# Designing a minibinder against the prophage protein gp36

The starting design was a minibinder of 71 residues, with an acid-rich stretch leading into four strands. It had no reliably predicted position on its target, the Mu-like prophage protein gp36 from Pseudoalteromonas.

Target sequence, possibly one domain of the protein: MFTTVQAVIDKVGINVLLQFATAKFAVAGSRPTRDDVEAALLSETYSELQAQINAWYNQAQKNVNSVIAGYVARFELNQRDIDGSLLPGIANDLMHCELAPNIADEHLKNLKSSAMAMLDKVSKGVIQIKEDGPAATRTGMRTRVAGTQFNWPGY

Starting design: SISLKELLKEAFSNASGFDVDEIEEAYEEAEEIIAEYDEEDGLLWVSLLVGGYVYNIVASENNVTLAIKPR

Predicted structure:
Amino acid sequence: MFTTVQAVIDKVGINVLLQFATAKFAVAGSRPTRDDVEAALLSETYSELQAQINAWYNQAQKNVNSVIAGYVARFELNQRDIDGSLLPGIANDLMHCELAPNIADEHLKNLKSSAMAMLDKVSKGVIQIKEDGPAATRTGMRTRVAGTQFNWPGY
Amino acid sequence: SISLKELLKEAFSNASGFDVDEIEEAYEEAEEIIAEYDEEDGLLWVSLLVGGYVYNIVASENNVTLAIKPR
């Protein structure tokens, strides 16, 4: 799990989530309230509308978790590794974009592009997310070239 | 005073990524306009029924959201 409901609420803001839910679910004579969004996300769902909002959030979270998992699966991260990394922040940004009903907003487009670029760098090892994980390249190859690595311009 | 149309034009003009002329055209062509202001949450909801589509617009002081959906 890369993020929590509370972390997403803290990052996105309950008023913004209400705006998204209203745009997505409002029909003539009926629209979500703040209480509907809070119930759907933080507590039991009680109405048909609240169940729809809950399903919308859960589908977005499944999509975001699937995307991130695809980039980091090879690292075999445990939850402590995830929680101490930049992955929760990336997940929150991707949730912000995934929940938006029509991503015409230039800020949201840029947010998604930046989050995906960081995720790509993580997957390629440019950004390290697991400090003490053993390198799969700890083979005998490196033990036989001792002079080469450390004769760099440190001099 | 400021009409609803001018308020929407101003909100979308202040936000990036939106075609203000499209919003104005949708407003002028709308067969039905539903508008509601939620004073408690500071949200203006406007729904424009245009042909087979609904433009759901939700605006606050700092943000505007648009979803275009089939009717």
């Amino acid at each position: 799990m890369f993020t929590t409901v509370q972390a997403v609420i803290d990052k996105v803001g309950i008023n913004v989530l209400l705006q998204f839910a209203t745009a997505k679910f409002a029909v003539a004579g009926s629209r979500p309230t703040r209480d509907d969004v809070e119930a759907a996300l933080l507590s039991e769902t009680y109405s048909e509308l609240q169940a729809q909002i809950n399903a919308w959030y859960n589908q977005a979270q499944k999509n975001v978790n699937s995307v991130i998992a695809g980039y980091v699966a090879r690292f075999e991260l445990n939850q402590r590794d995830i929680d101490g990394s930049l992955l929760p922040g990336i997940a929150n940004d991707l949730m912000h974009c995934e929940l938006a009903p029509n991503i015409a907003d230039e800020h949201l487009k840029n947010l998604k592009s930046s989050a995906m670029a960081m995720l790509d760098k993580v997957s390629k090892g440019v950004i390290q997310i697991k400090e003490d994980g053993p390198a799969a390249t700890r083979t005998g190859m490196r033990t036989r070239v001792a002079g080469t690595q450390f004769n760099w311009p440190g001099y | 005073s400021i009409s609803l149309k001018e308020l929407l034009k101003e909100a979308f003009s202040n936000a990036s990524g939106f075609d203000v002329d499209e919003i104005e055209e949708a407003y002028e062509e709308a067969e039905e306009i539903i508008a509601e202001y939620d004073e408690e949450d500071g949200l203006l909801w406007v729904s424009l029924l245009v042909g087979g589509y609904v433009y759901n617009i939700v605006a606050s002081e700092n943000n505007v959201t648009l979803a275009i959906k089939p009717r």

Each effect reported here rests on a computed assessment of a predicted interface, and neither structures nor outcomes were measured. A script chose the substitutions, all in the binder, and each trial was compared with the parent, meaning the best design up to that point.

## The binder's strands and connecting loops

In trial 1, Ser47Gln on the second strand left predicted binding about the same. Glutamine can reach farther than serine to form hydrogen bonds, but the binder's placement was uncertain with either residue. The starting design remained the parent.

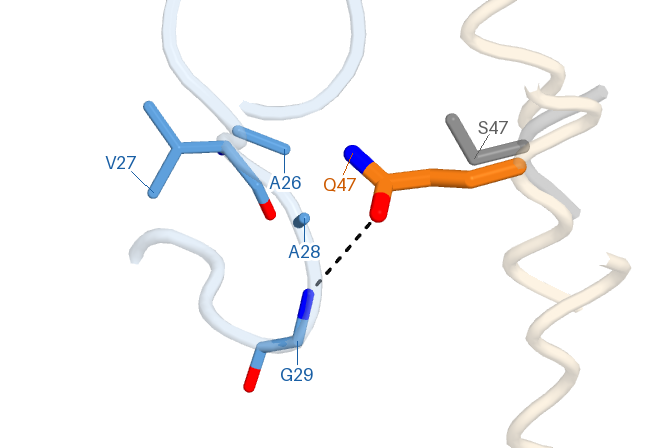
Ser47Gln with target Ala26 to Gly29, showing the old side chain in gray, the new one in orange and target residues in blue, as in all the close-ups. Here and below, any dashes link polar atoms that lie close in one sampled model; a bond that most other predictions lack is treated as absent in the text.

Trial 2 combined Ala35Val, Ser47Glu, Asn63Met and Lys69Ile, and the result was a predicted loss. The set added hydrophobic bulk on the first strand, in a loop and on the fourth strand, and made an acidic binder more negative. With no dependable pose and four changes at once, the loss could not be assigned to any one of them, and all were dropped.

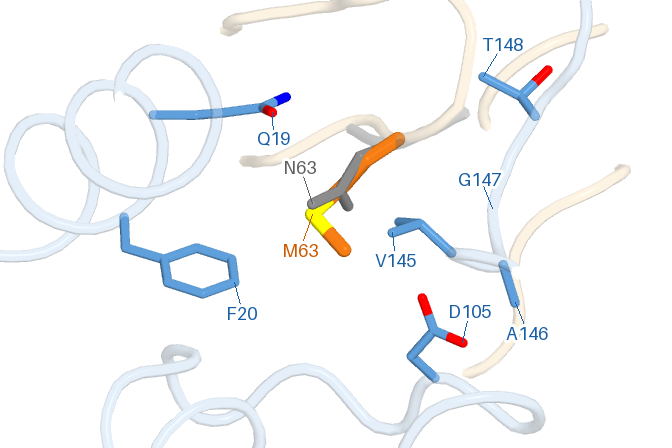
Asn63Met with target residues including Gln19, Phe20 and Asp105, the old binder laid onto the new pose.

Ala67Asn, in trial 3, weakened predicted binding. It put a polar amide in place of a methyl group on the fourth strand. Neither version settled on the target, so there were no trustworthy contacts to explain the difference.

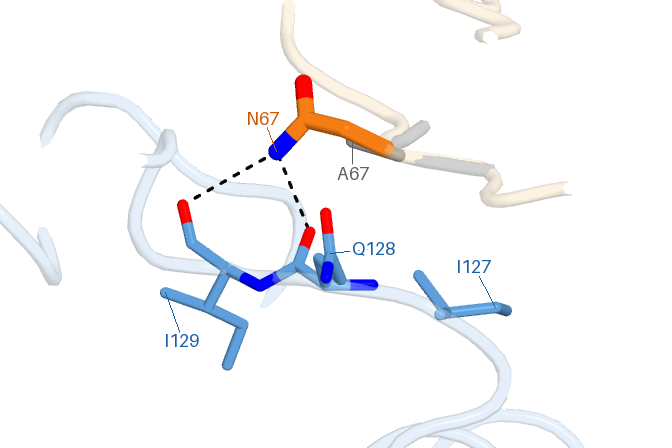
Ala67Asn with target Ile127, Gln128 and Ile129, the old binder laid onto the new pose.

Trial 4 made the substitution Glu36Asp, also a predicted loss. This kept the negative charge on the first strand but shortened its reach by one carbon. The pose stayed unresolved, leaving the cause unknown.

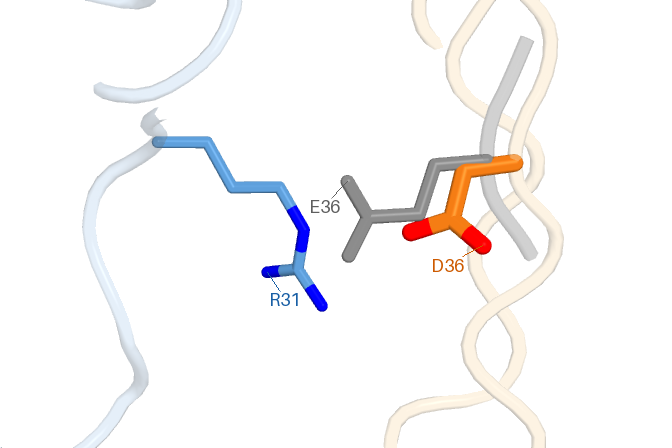
Glu36Asp with target Arg31.

With Ile34Ala, in trial 5, predicted binding was again weaker. Isoleucine generally suits a strand better than alanine does, so the substitution may have affected the binder's own fold, though no reliable interface was available to judge from. The parent was still the starting design.

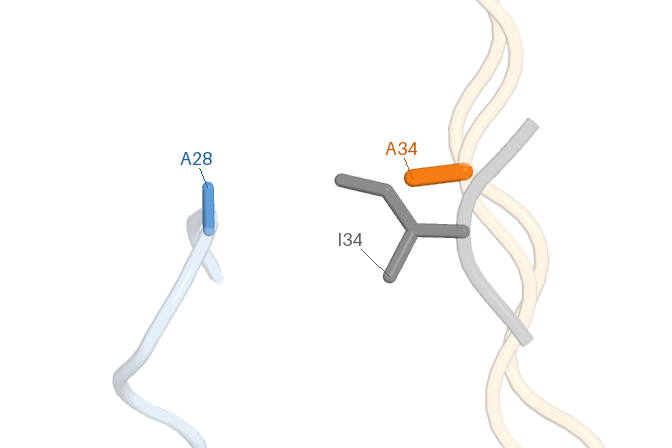
Ile34Ala with target Ala28.

Trial 6 introduced Asp41Asn in the loop between the first two strands and produced a predicted gain. The binder now took up a defined position, with Asn41 resting against Leu18 in a target helix. Asparagine is nearly the same shape as aspartate but uncharged, and a neutral amide is plausibly easier to place beside a hydrophobic side chain than a carboxylate, which is costly to strip of water. This design became the parent.

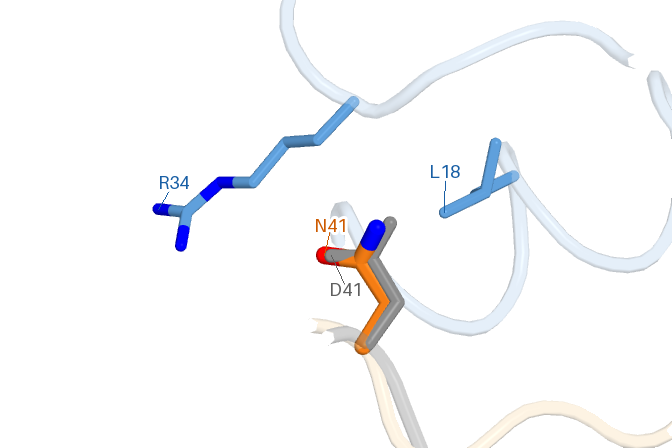
Asp41Asn with target Leu18 and Arg34, the old binder laid onto the new pose.

## Around target Ala23 and Ala28

Trial 7 applied Ser47Gln to the new parent, at a large predicted loss. The binder's Ser47 had made no consistent contact with the target, yet with glutamine there the complex no longer had a reliable pose. The contacts did not explain this. A substitution that had made little difference in an unplaced binder proved costly in one that had a pose to lose.

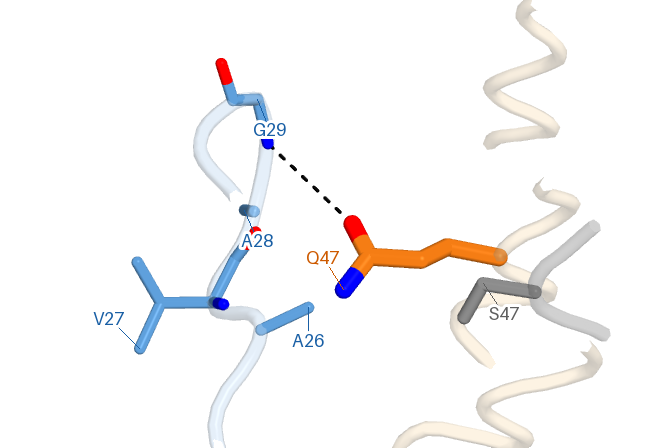
Ser47Gln with target Ala26, Val27, Ala28 and Gly29.

In trial 8, Ile34Tyr made no appreciable difference to predicted binding. Isoleucine had only grazed target Ala28, and tyrosine found no lasting partner. Elsewhere, binder Asp38 came against target Arg31 and binder Lys69 formed a hydrogen bond to the backbone of target Ala26, while binder Trp45 lost touch with Ala28. These shifts may have balanced out, and the parent was kept.

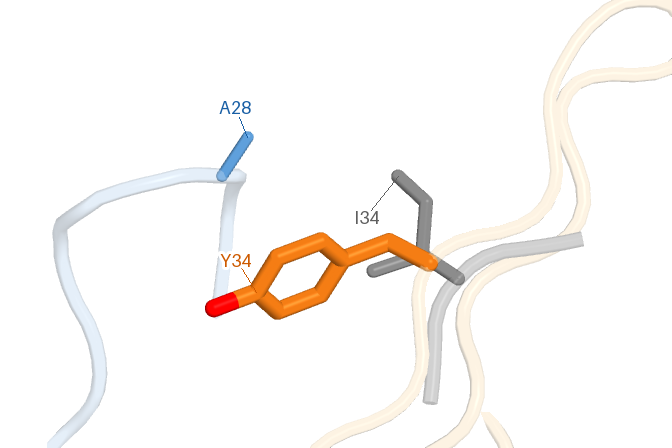
Ile34Tyr with target Ala28.

Trial 9 returned to Ala67Asn, and predicted binding was much weaker. The binder's alanine had nestled against target Ala23 and Pro101, a nonpolar patch well suited to a methyl group. With asparagine the pose became uncertain, perhaps because the larger, polar side chain could not be accommodated in this parent. The substitution was not retained.

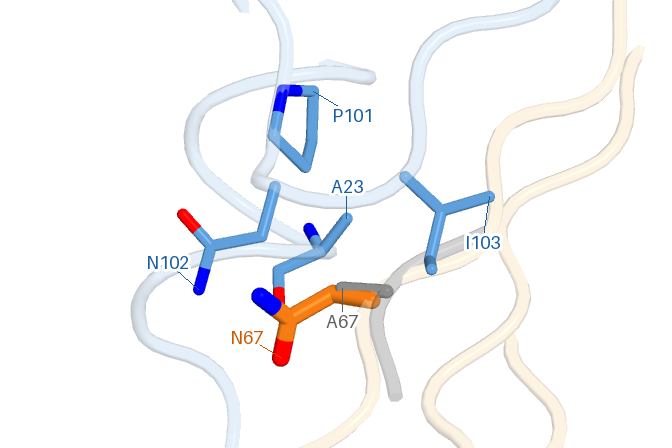
Ala67Asn with target Ala23 and Pro101 to Ile103, the variant laid onto the parent's pose.

## The target loop near Ala104 and the helix at Gln19

Trial 10 brought together Ser16Lys, Phe18Tyr, Ile34Tyr and Ala67Asn for a predicted gain. In a binder loop, Ser16 had only brushed target Asp105, Glu106 and His107, whereas Lys16 made a hydrogen bond with Glu106, backbone to backbone. Binder Phe18 had lacked a steady partner, but Tyr18 lay against target Ala104 and Asp105. Tyr34 again had no regular contact. Asn67 kept alanine's packing against Ala23 and Pro101 and added a hydrogen bond to the Ala23 backbone. As in trial 8, Asp38 met Arg31 and Trp45 left Ala28.

All four substitutions passed into the new parent, and this trial could not divide the credit among them. Asn67, damaging on its own, was at least tolerated in this company. One possibility is that the new loop contacts steadied the binder enough for the amide to find a partner.

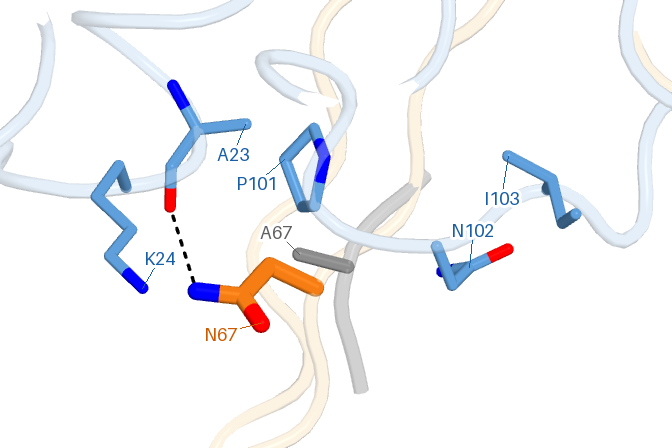
Ala67Asn, one of the four substitutions, with target Ala23, Lys24 and Pro101 to Ile103.

Asn63Gly, in trial 11, strengthened predicted binding. In the loop before the binder's fourth strand, Asn63 had packed against target Gln19 and hydrogen-bonded to it through its own backbone. Glycine gave up the packing but kept the bond, and neighboring Asn62 gained contact with target Val16. Glycine can adopt backbone angles that strain most other residues, so it may have let the loop sit more comfortably against the helix. The substitution was carried forward.

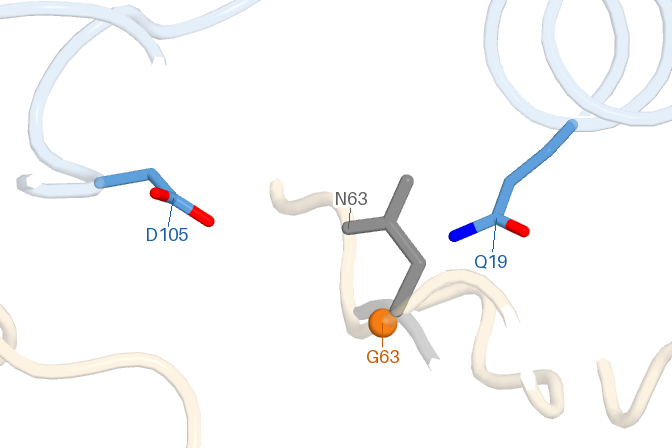
Asn63Gly with target Gln19 and Asp105.

## Target Arg31, Leu18 and Glu106

Trial 12 tested Glu36Asn, and predicted binding was essentially unchanged. The binder's Glu36 had packed against target Arg31 and formed a salt bridge with it, while asparagine offered a hydrogen bond instead. Binder Asp38 also lost its packing and salt bridge with that arginine. Losing both charge pairs at no clear cost suggested that they contributed little, as is common where water competes for charged groups. The parent kept Glu36.

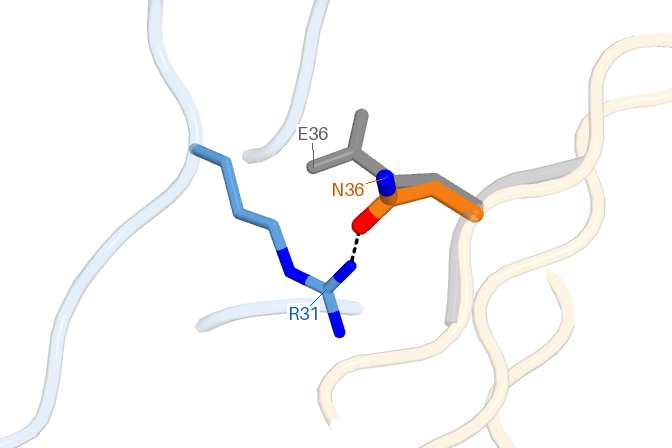
Glu36Asn with target Arg31.

In trial 13, Leu43Val on the second strand caused a large predicted loss. Leucine had packed against target Leu18 and Gln19, but valine, one carbon shorter, held no steady contact. Binder Tyr18 also slipped off target Ala104, and a new bond from Lys69 to the Ala26 backbone did not compensate. Being hydrophobic was apparently not enough at this position, where the side chain also had to reach the helix. Leu43 stayed.

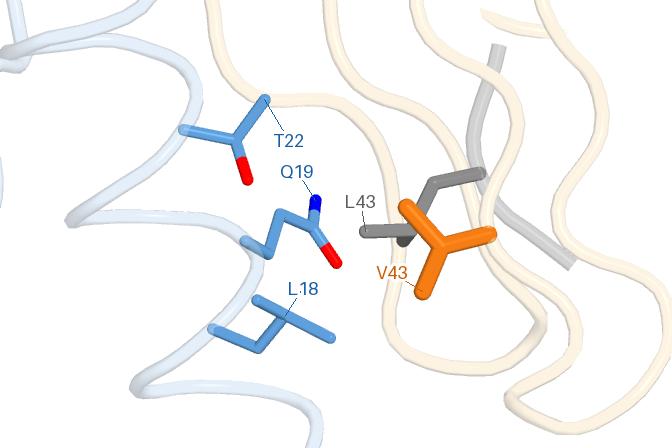
Leu43Val with target Leu18, Gln19 and Thr22.

Trial 14, the reversion Lys16Ser, gave weaker predicted binding. Serine still touched target Glu106, but the hydrogen bond between the two backbones was gone, while binder Lys69 again bonded to Ala26. This isolated one substitution from trial 10 and supported keeping Lys16. Lysine made no salt bridge here, so it may have helped by positioning the loop or through a looser attraction to the acidic Asp105 and Glu106.

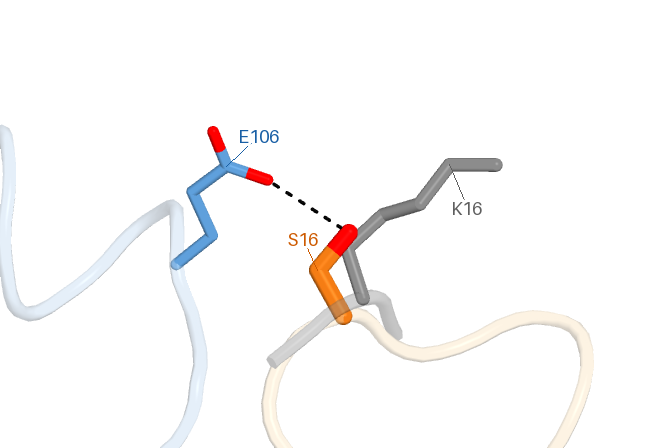
Lys16Ser with target Glu106.

## The middle strands and target Thr22

Trp45Met, in trial 15, led to a predicted loss. The binder's tryptophan had spanned target Thr22, Ala26, Val27 and Arg31, bridging the helix and the loop after it. Methionine reached Thr22 and Arg31 but left Ala26 and Val27, a gap that the recurring bond from Lys69 to Ala26 did not make up for. A slim, flexible chain probably could not cover the same surface as the broad indole ring, and Trp45 was retained.

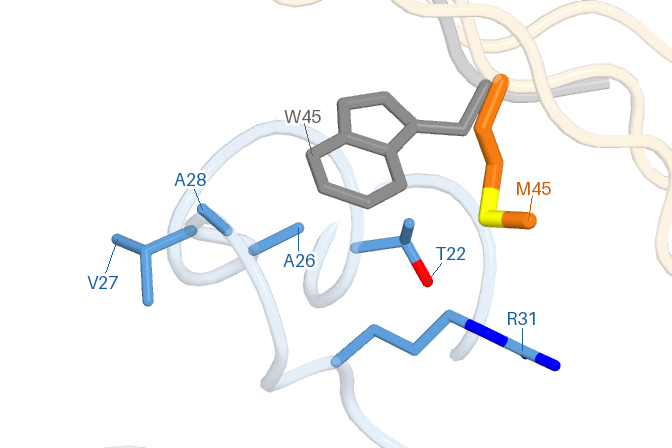
Trp45Met with target Thr22, Ala26, Val27, Ala28 and Arg31.

Trial 16 combined Gly17Gln, Leu43Ile, Asn56Gln and Val58Ser, and predicted binding fell sharply. The binder no longer had a dependable pose. In the parent, Gly17 had lightly touched target Ala104 and Glu106, and Leu43 had lain against target Leu18 and Gln19. On the third strand, Asn56 had hydrogen-bonded to the backbones of Ala23 and Ala26, while Val58 had packed against Gln19, Thr22 and Ala23 and bonded to Gln19 through its backbone. A stiffer loop, altered branching, a longer amide or the loss of hydrophobic packing could each have contributed, but none was tested alone. The set was discarded.

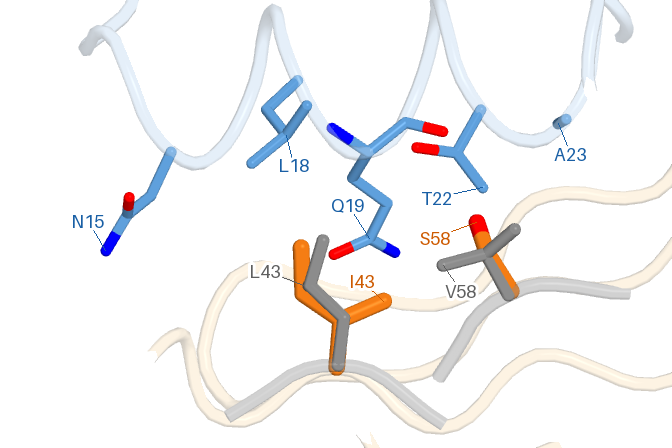
Val58Ser and Leu43Ile with target Asn15, Leu18, Gln19, Thr22 and Ala23, the variant laid onto the parent's pose.

## The whole interface

The best design overall came from trial 11 and carried Ser16Lys, Phe18Tyr, Ile34Tyr, Asp41Asn, Asn63Gly and Ala67Asn. Its predicted binding was far stronger than that of the starting design, and its interface was modelled with confidence.

Final design: SISLKELLKEAFSNAKGYDVDEIEEAYEEAEEIYAEYDEENGLLWVSLLVGGYVYNIVASENGVTLNIKPR

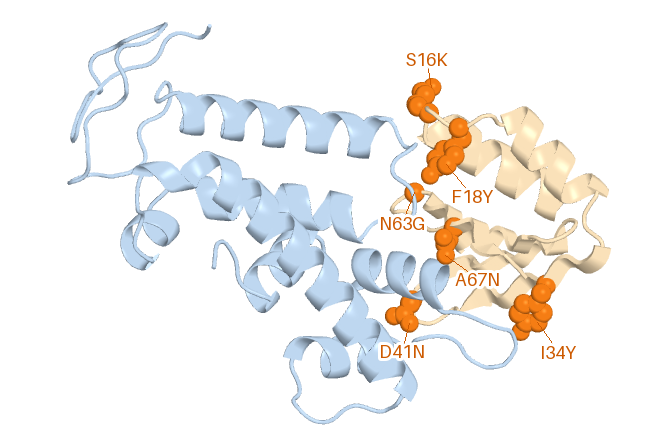
The final complex, with the target in pale blue, the binder in pale orange and the side chains that differ from the start as orange spheres.

The predictions favored a binder that laid its strands across the target helix from Val16 to Lys24 and reached the loops on either side. The clearest needs were for a hydrophobic side chain of leucine's reach at binder position 43, against target Leu18 and Gln19, and a broad aromatic one at 45, over Thr22, Ala26 and Val27. In the binder's loops, the predictions preferred neutral asparagine at 41, glycine at 63 and lysine at 16.

Polar groups surrounded this packing. Target Gln19 formed hydrogen bonds with binder Ser60 and Thr65 and with the backbones of Val58 and Gly63, while binder Asn56, Asn67 and Lys69 bonded to the target backbone at Ala23, Lys24 and Ala26. Most of these bonds, like the packing of binder Tyr18, were not tested individually. The salt bridges to target Arg31 appeared dispensable.

The predictions argued against shortening Leu43, slimming Trp45, restoring aspartate at 41 or placing glutamine at 47. They also argued against asparagine at 67 as a lone substitution, since it was accommodated only alongside other changes.